# Reading substitutions in a nanobody against a RidA family protein

The target is a RidA family protein from Actinomycetes. The site combines a loop near its N-terminus, a helix and the loop that follows it, and neighbouring strands. All structures and binding outcomes here are computational predictions, and none comes from an assay.

Target sequence: MSMWHLDPSDRVSSPAFSEGTAIEGATRLVMVGGQNGTDADGRISGDLAAQTVQALRNVLSVLALGAATADDVLKLTVYLTADADPSTAFRAASEVWGSRRTAVTVLKVAGFARHEALVEIEAFAAVHTPERKATS

Starting nanobody: EVQLVESGGGLVQPGGSLRLSCAASDYRGSDYTAGWYRQAPGKGREFVAAIGSGGSTDYADSVKGRFTISRDNSKNTVYLQMNSLRAEDTAVYYCAAGGAFVPGSLYWGQGTQVTVSS

Computed backbone of the complex, before any changes:
Amino acid sequence: MSMWHLDPSDRVSSPAFSEGTAIEGATRLVMVGGQNGTDADGRISGDLAAQTVQALRNVLSVLALGAATADDVLKLTVYLTADADPSTAFRAASEVWGSRRTAVTVLKVAGFARHEALVEIEAFAAVHTPERKATS
Amino acid sequence: EVQLVESGGGLVQPGGSLRLSCAASDYRGSDYTAGWYRQAPGKGREFVAAIGSGGSTDYADSVKGRFTISRDNSKNTVYLQMNSLRAEDTAVYYCAAGGAFVPGSLYWGQGTQVTVSS
Repeated sequence: MSMWHLDPSDRVSSPAFSEGTAIEGATRLVMVGGQNGTDADGRISGDLAAQTVQALRNVLSVLALGAATADDVLKLTVYLTADADPSTAFRAASEVWGSRRTAVTVLKVAGFARHEALVEIEAFAAVHTPERKATS
Repeated sequence: EVQLVESGGGLVQPGGSLRLSCAASDYRGSDYTAGWYRQAPGKGREFVAAIGSGGSTDYADSVKGRFTISRDNSKNTVYLQMNSLRAEDTAVYYCAAGGAFVPGSLYWGQGTQVTVSS
């Protein structure tokens, strides 16, 4: 088993995320820089829900380039504009992310480099690939 | 204030089945991830299963294939179907609900006892 959840058993926990995640024996680390709701043409459009879905899909696409999946993600960090409703972003995220209990930080910020952006999501993933070279 | 009320616990023989229900009194349904936890005597609470607002599920390894979580948003109710029950499943089962991006929005029930004994 490569990744496990760090949820204290002596206090109340949320079913929506973990307090922490850990991995032993990671062979590849994948860092996904902040993703906005940017489409294939480089445009950011739509409301918070639409932008959150697209941002998470962009996170998944970058993970795939590093041969990682959402199941390899130890930590998400979600940045929202000051006026954004976190519950709206969460509902939208569930369509892409499901009920994975990833460690999550959610922050409200004054703004992003792209003024049309309502959300930015970054991820940290780690992959454990069982060692095979010693025998092959 | 949201209150979560569990029901459906009881005494059952090994191999038996029970269905737990968790009803919300003022629960705005699909905005939350719902889940079940359990606590055996002398142990800490452990995760059992969760279901997201879109219906995606997650299970502890110890219950995969035996337990099924589901939700009916029209009734503000979450269910845990427990099959092939074992003695080690004996515990108080608690319903919980929370938002991933809203950490202070966490609700917790009073628990329902499940006892698996011959």

Numbering runs sequentially along each chain and follows no antibody scheme. Target residues are labelled as such, and all others belong to the binder.

In the starting model, F101 of CDR3 sits among target V78, P86, A89, F90, A93, V104 and V106. T33, Y37, L106 and W108 lie along the target loop from V12 to A16, while CDR2 hydrogen bonds to target S99. D31 forms a salt bridge with target R91, and D58 forms one with target R101. Each trial modifies the current lead, initially this design.

## Trial 1: T57N and G99P

Q: What follows from asparagine at 57 in CDR2 and proline at 99 in CDR3?

A: The variant is predicted to bind far worse. In the lead, the T57 backbone hydrogen bonds to target S99, and G99 grazes target A16, F17 and F90. The variant cannot be placed reliably, so its contacts are unknown. Proline may restrict the shape of CDR3, but either substitution could be responsible.

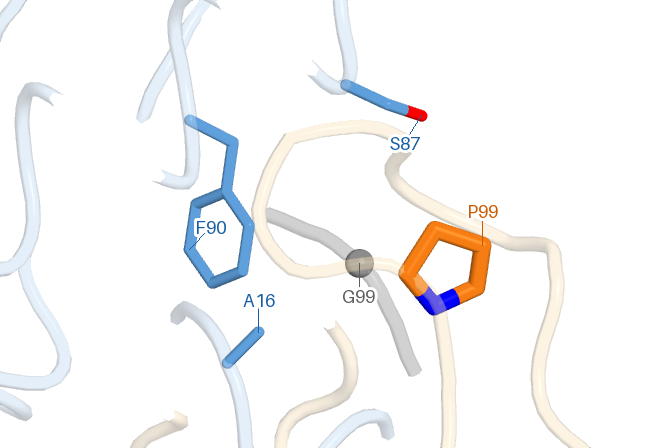
G99P overlaid on the lead's pose near target A16, S87 and F90, with the old side chain gray, the new one orange and target residues blue. In every panel, a dashed line is a polar contact in that particular model; the text goes by what most predictions agree on, which may be fewer bonds.

## Trial 2: Y32K and A100R

Q: How do positive charges fare at 32 in CDR1 and 100 in CDR3?

A: The calculation strongly disfavors them. Y32 only brushes target F90, while A100 rests against target A16 and F90. No dependable pose emerges for the variant, though these nonpolar neighbours plausibly make a poor setting for charged groups.

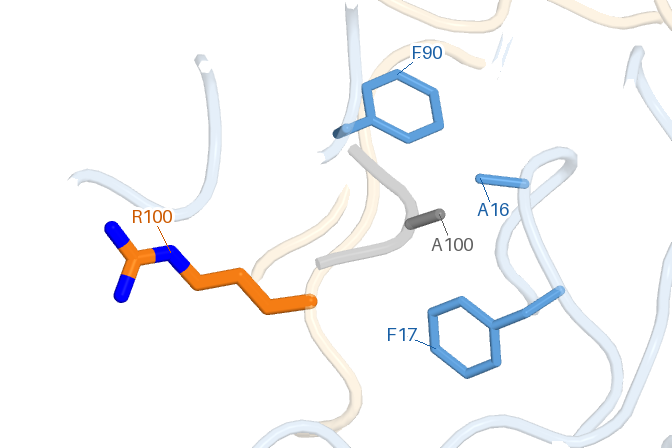
A100R overlaid on the lead's pose, with target A16, F17 and F90.

## Trial 3: Y32L and G98E

Q: What about leucine at 32, with glutamate at 98 in CDR3?

A: This pair is expected to hurt binding. Y32 lies at the edge of target F90, and G98 lightly meets target S14, P15 and A16. The new binding geometry is uncertain. Glutamate may lack room beside that target loop, but its effect cannot be separated from the loss of tyrosine.

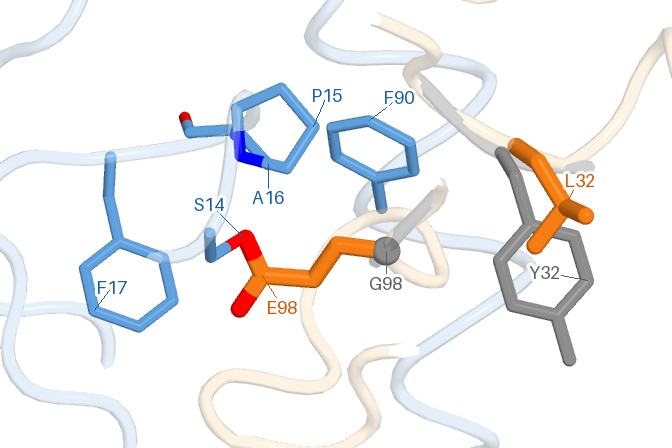
G98E and Y32L overlaid on the lead's pose, with target S14 through F17 and F90.

## Trial 4: S53R and L106T

Q: What happens with arginine at 53 in CDR2 and threonine at 106 in CDR3?

A: Predicted binding is about the same, and the lead stays. S53 scarcely reaches the target, whereas R53 forms a salt bridge with target E95 and lies against the like-charged target R91. T106 gives up leucine's packing on target V12 but hydrogen bonds to the backbone of target S13. Framework R45 loses its backbone bond to target S9. The gains and losses may cancel.

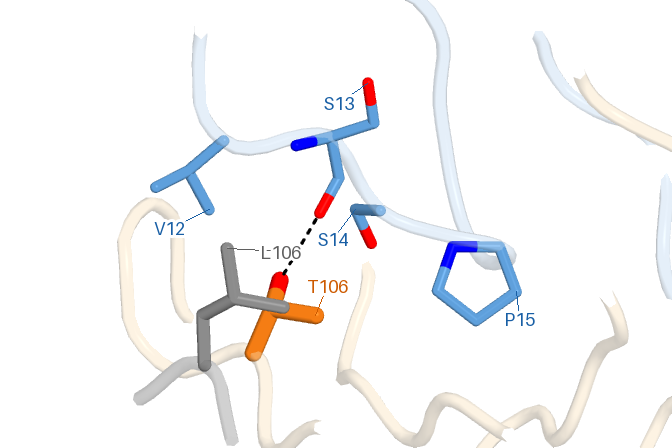
L106T beside target V12, S13, S14 and P15.

## Trial 5: G52R and L106Y

Q: How does the design respond to larger residues at 52 in CDR2 and at 106?

A: They are predicted to impair binding severely. G52 sits just within reach of target S99, and L106 covers target V12, S13 and S14. Crowding at either place is possible, but the variant has no trustworthy pose to show it.

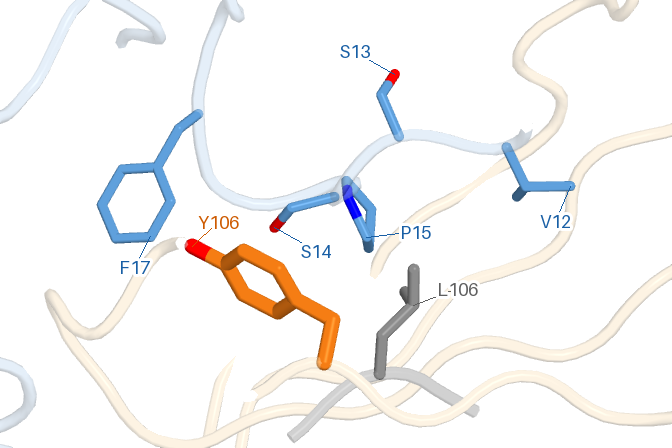
L106Y with target V12 through P15 and F17.

## Trial 6: G99N and S105E

Q: What do asparagine at 99 and glutamate at 105 do in CDR3?

A: The variant is predicted to bind better and becomes the current lead. Where glycine made only glancing contact, N99 hydrogen bonds to target S87 and rests on target F90. S105 had no steady partner, and E105 just reaches target S87.

Elsewhere, A100 gains contact with target F17 and W108 with target S13, although T57 loses its bond to target S99 and R28 approaches the like-charged target R91. The new amide may anchor CDR3 to the target helix, but neither substitution is tested alone.

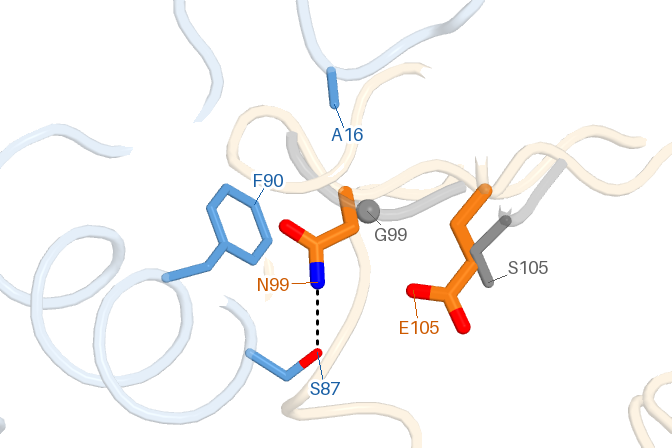
G99N and S105E with target A16, S87 and F90.

## Trial 7: T33D and L106Y

Q: What results from aspartate at 33 in CDR1 and tyrosine at 106?

A: The pair is expected to hurt greatly. T33 lies against target P15 and A16, while D33 meets target A16 and F90. Y106 keeps leucine's contacts and adds a hydrogen bond to the backbone of target V12. S53 also gains a bond to target S94, and Y37 loses its packing on target S13. Shielding a carboxylate from water among nonpolar residues may outweigh the new bonds, though tyrosine could share the blame.

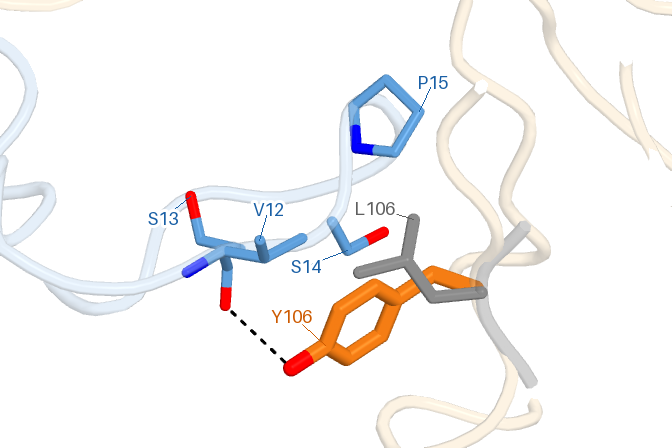
L106Y against target V12, S13, S14 and P15.

## Trial 8: Y32V, S53N, A100G and F101L

Q: What if 32, 100 and 101 all shrink while 53 becomes asparagine?

A: Much worse binding is predicted. Y32 and S53 are peripheral, but A100 contacts target A16, F17 and F90, and F101 fills the hydrophobic pocket between the target's helix and strands. The variant's placement is unresolved. Lost nonpolar surface in CDR3 is one reasonable explanation.

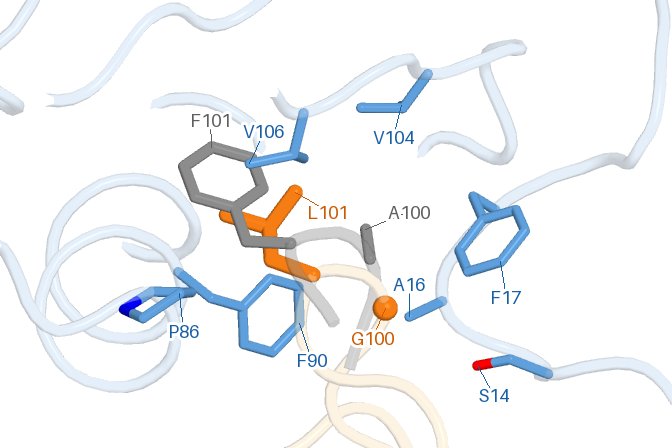
F101L and A100G with target residues including A16, F17, P86, F90 and V106.

## Trial 9: S30D and F101P

Q: How do aspartate at 30 in CDR1 and proline at 101 compare with the lead?

A: They are heavily disfavored by the calculation. S30 merely skims target R91, whereas F101 is surrounded by nonpolar target side chains. No reliable pose is available. Proline both removes the aromatic ring and constrains the backbone, which makes it the likelier cause, though an unproven one.

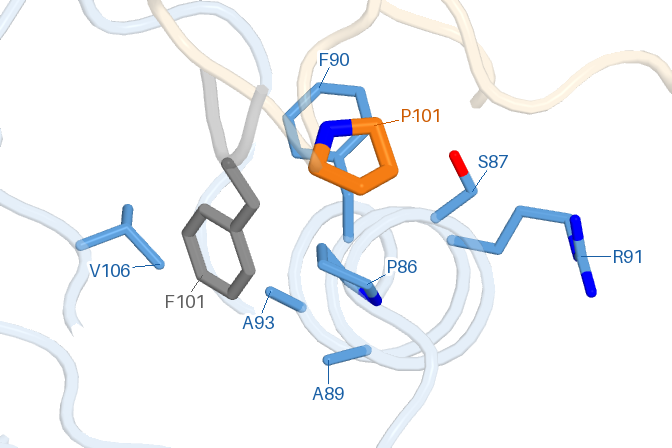
F101P overlaid on the lead's pose, with target residues including P86, A89, F90, A93 and V106.

## Trial 10: D31V, T33Y, G52S and A96Q

Q: What comes of these substitutions across all three CDRs?

A: They are predicted to impair binding sharply. Valine removes the charge that pairs D31 with target R91. T33 and A96, both against target P15, grow larger, as does G52 beside target S99. A lost salt bridge and crowding are both plausible, but without a settled pose the cause remains open.

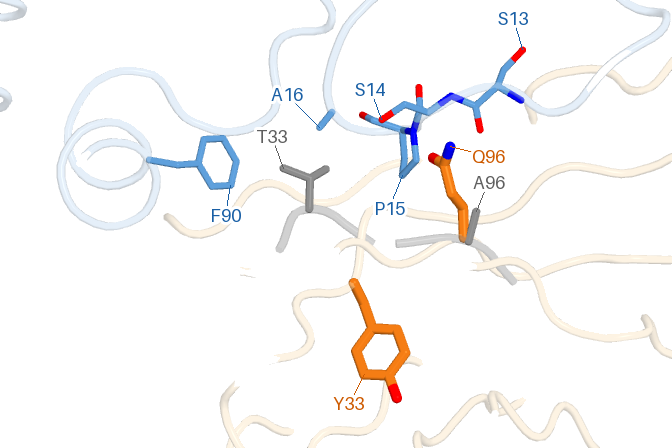
T33Y and A96Q overlaid on the lead's pose, with target S13 through A16 and F90.

## Trial 11: T33I and G52L

Q: What is the effect of aliphatic side chains at 33 and 52?

A: The variant is predicted to bind worse. I33 retains threonine's contacts with target P15 and A16 and adds target F90. L52 meets target R100, where glycine only grazed target S99. Meanwhile S56 loses its hydrogen bonds to target S99, and R45 its bond to target S9. Leucine's bulk may push CDR2 out of alignment with the target loop.

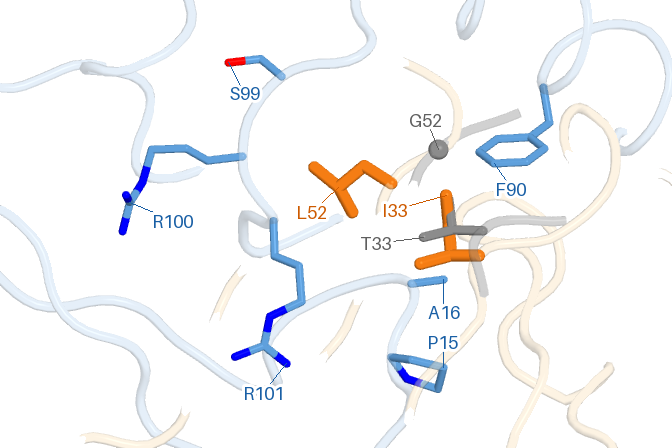
T33I and G52L with target P15, A16, F90, S99, R100 and R101.

## Trial 12: D58N and P103K

Q: What happens when 58 in CDR2 loses its charge and 103 in CDR3 gains one?

A: The pair is expected to help, and both join the current lead. N58 gives up the salt bridge with target R101, keeping only faint contact there and with target S99. K103 lies against target F17, as proline did, and adds a hydrogen bond to the backbone of target V104. Lysine may suit this spot by combining a nonpolar stem with hydrogen-bond donors. The individual effects are unknown, but the salt bridge appears dispensable.

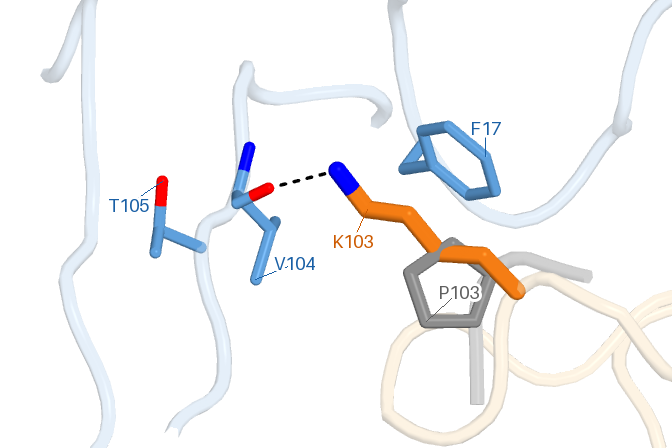
P103K with target F17, V104 and T105.

## Trial 13: N58S and F101I

Q: How do serine at 58 and isoleucine at 101 fare?

A: The calculation disfavors them. S58 turns asparagine's light contact into hydrogen bonds with target S99. I101 still meets target V78, P86, F90 and V106 but loses phenylalanine's packing on target A89 and A93, and N99 loses its bond to target S87. The extra bonds in CDR2 apparently cannot make up for a less completely filled pocket.

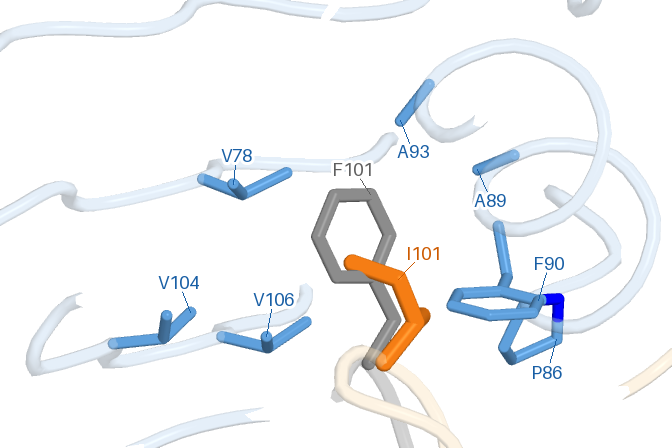
F101I among target V78, P86, A89, F90, A93, V104 and V106.

## Trial 14: T33I and G52S

Q: What if isoleucine at 33 is paired with serine at 52?

A: Computed binding is essentially unchanged, so neither is kept. I33 again adds target F90 to its contacts, and S52 settles against target G98 and S99, closer than glycine came. The S56 hydrogen bonds survive. Comparison with trial 11 suggests that serine fits where leucine does not, although the two trials start from different leads.

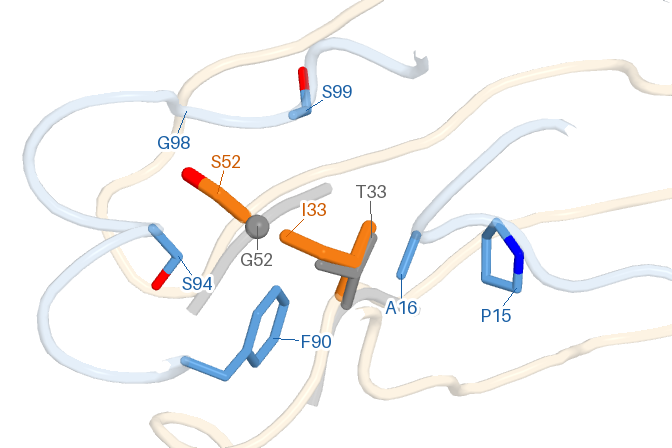
T33I and G52S with target P15, A16, F90, S94, G98 and S99.

## Trial 15: T33I and S53R

Q: And if isoleucine at 33 is paired with arginine at 53?

A: The variant is predicted to bind about as well as the lead, which stays. I33 extends threonine's contacts to target F90 and S99. R53 trades serine's slight contact with target S94 for packing against target R91. Repulsion between the arginines may offset the added contact.

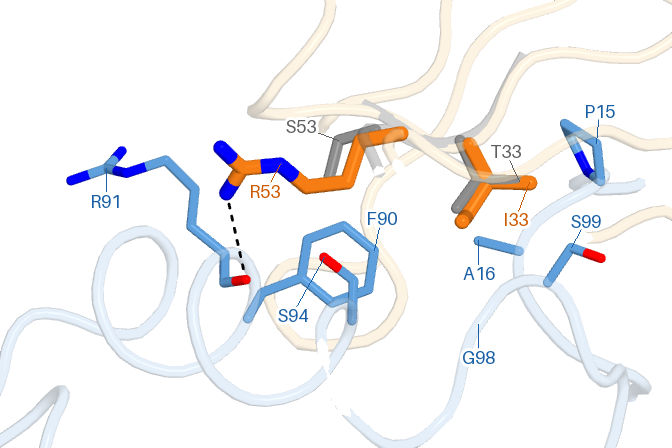
T33I and S53R with target residues including P15, A16, F90, R91 and S99.

## Trial 16: Y32L, I51L, F101L and K103P

Q: What follows from leucines at 32, 51 and 101, with proline restored at 103?

A: The set is expected to hurt badly. Position 32 remains marginal beside target F90, as does 51 of CDR2 beside target S99. L101 stays in the pocket but loses target P86 and A93. P103 lacks lysine's bond to target V104 and hardly reaches target F17. The contacts suggest that the damage lies in CDR3, without isolating either substitution there.

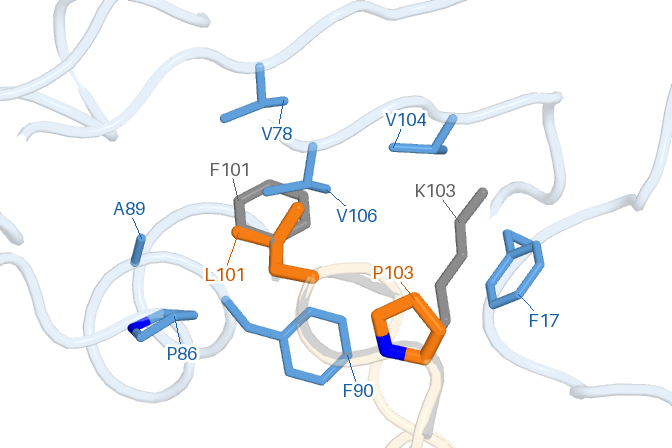
F101L and K103P with target F17, V78, P86, A89, F90, V104 and V106.

## Trial 17: T33I, G52S, S53R and A100M

Q: What happens when I33, S52 and R53 are combined with methionine at 100?

A: The combination is predicted to improve binding and becomes the current lead. M100 keeps alanine's contacts with target A16 and F90, gives up target F17, and reaches target W97 and V104. I33 adds target F90, S52 rests on target G98 and S99, and R53 sits near the like-charged target R91. The N58 backbone gains a bond to target S99, while R45 loses its bond to target S9.

Flexible, nonpolar methionine plausibly fills space that alanine leaves empty. The neutral results of trials 14 and 15 fit that reading, but A100M is never tested alone, and the substitutions may act together.

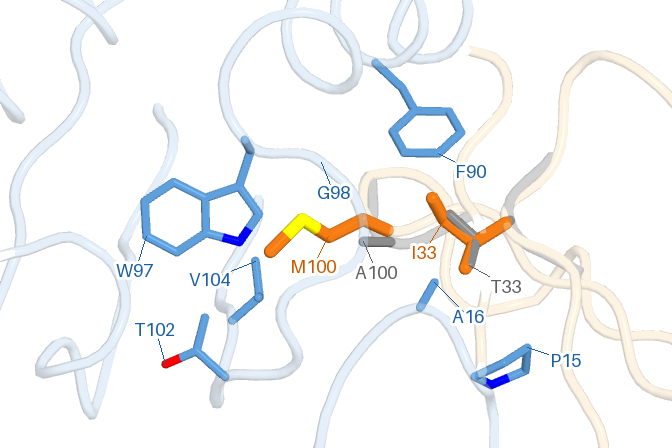
A100M and T33I with target residues including P15, A16, F90, W97 and V104.

## The final design: T33I, G52S, S53R, D58N, G99N, A100M, P103K and S105E

The best design overall carries the substitutions of trials 6, 12 and 17. It is predicted to bind far better than the start, and its interface is modelled with confidence.

Final sequence: EVQLVESGGGLVQPGGSLRLSCAASDYRGSDYIAGWYRQAPGKGREFVAAISRGGSTNYADSVKGRFTISRDNSKNTVYLQMNSLRAEDTAVYYCAAGNMFVKGELYWGQGTQVTVSS

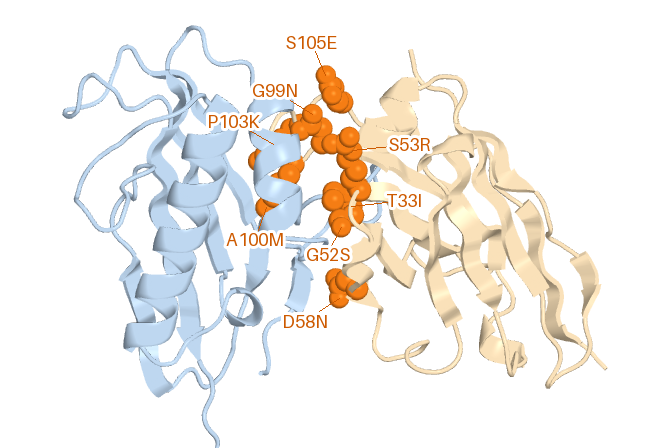
The whole final complex, with the target pale blue, the binder pale orange and side chains that differ from the start as orange spheres.

## What this target wants from a binder

The predictions favor a hydrophobic CDR3 core around target F90. Phenylalanine at 101 spans the pocket from target V78 and V106 to target P86 and A93, and every variant with leucine, isoleucine or proline there is disfavored, though each carries other substitutions too. Beside it, the best design has a long nonpolar side chain at 100 that reaches target W97.

Around this core, the favored designs place an amide at 99 to bond with target S87, and lysine at 103 to meet target F17 and the backbone of target V104. They keep the salt bridge from D31 to target R91, and Y37, L106 and W108 along the target's N-terminal loop. Threonine or isoleucine fits at 33, glycine or serine at 52 preserves the S56 bonds to target S99, and 58 need not be acidic.

With the caution due to grouped substitutions, the predictions argue against bulk at 52, aspartate or tyrosine at 33, proline at 99, arginine or glycine at 100, tyrosine at 106 and replacement of Y32. An added hydrogen bond or salt bridge does not by itself ensure better predicted binding, so each is best weighed against the packing and bonds it displaces.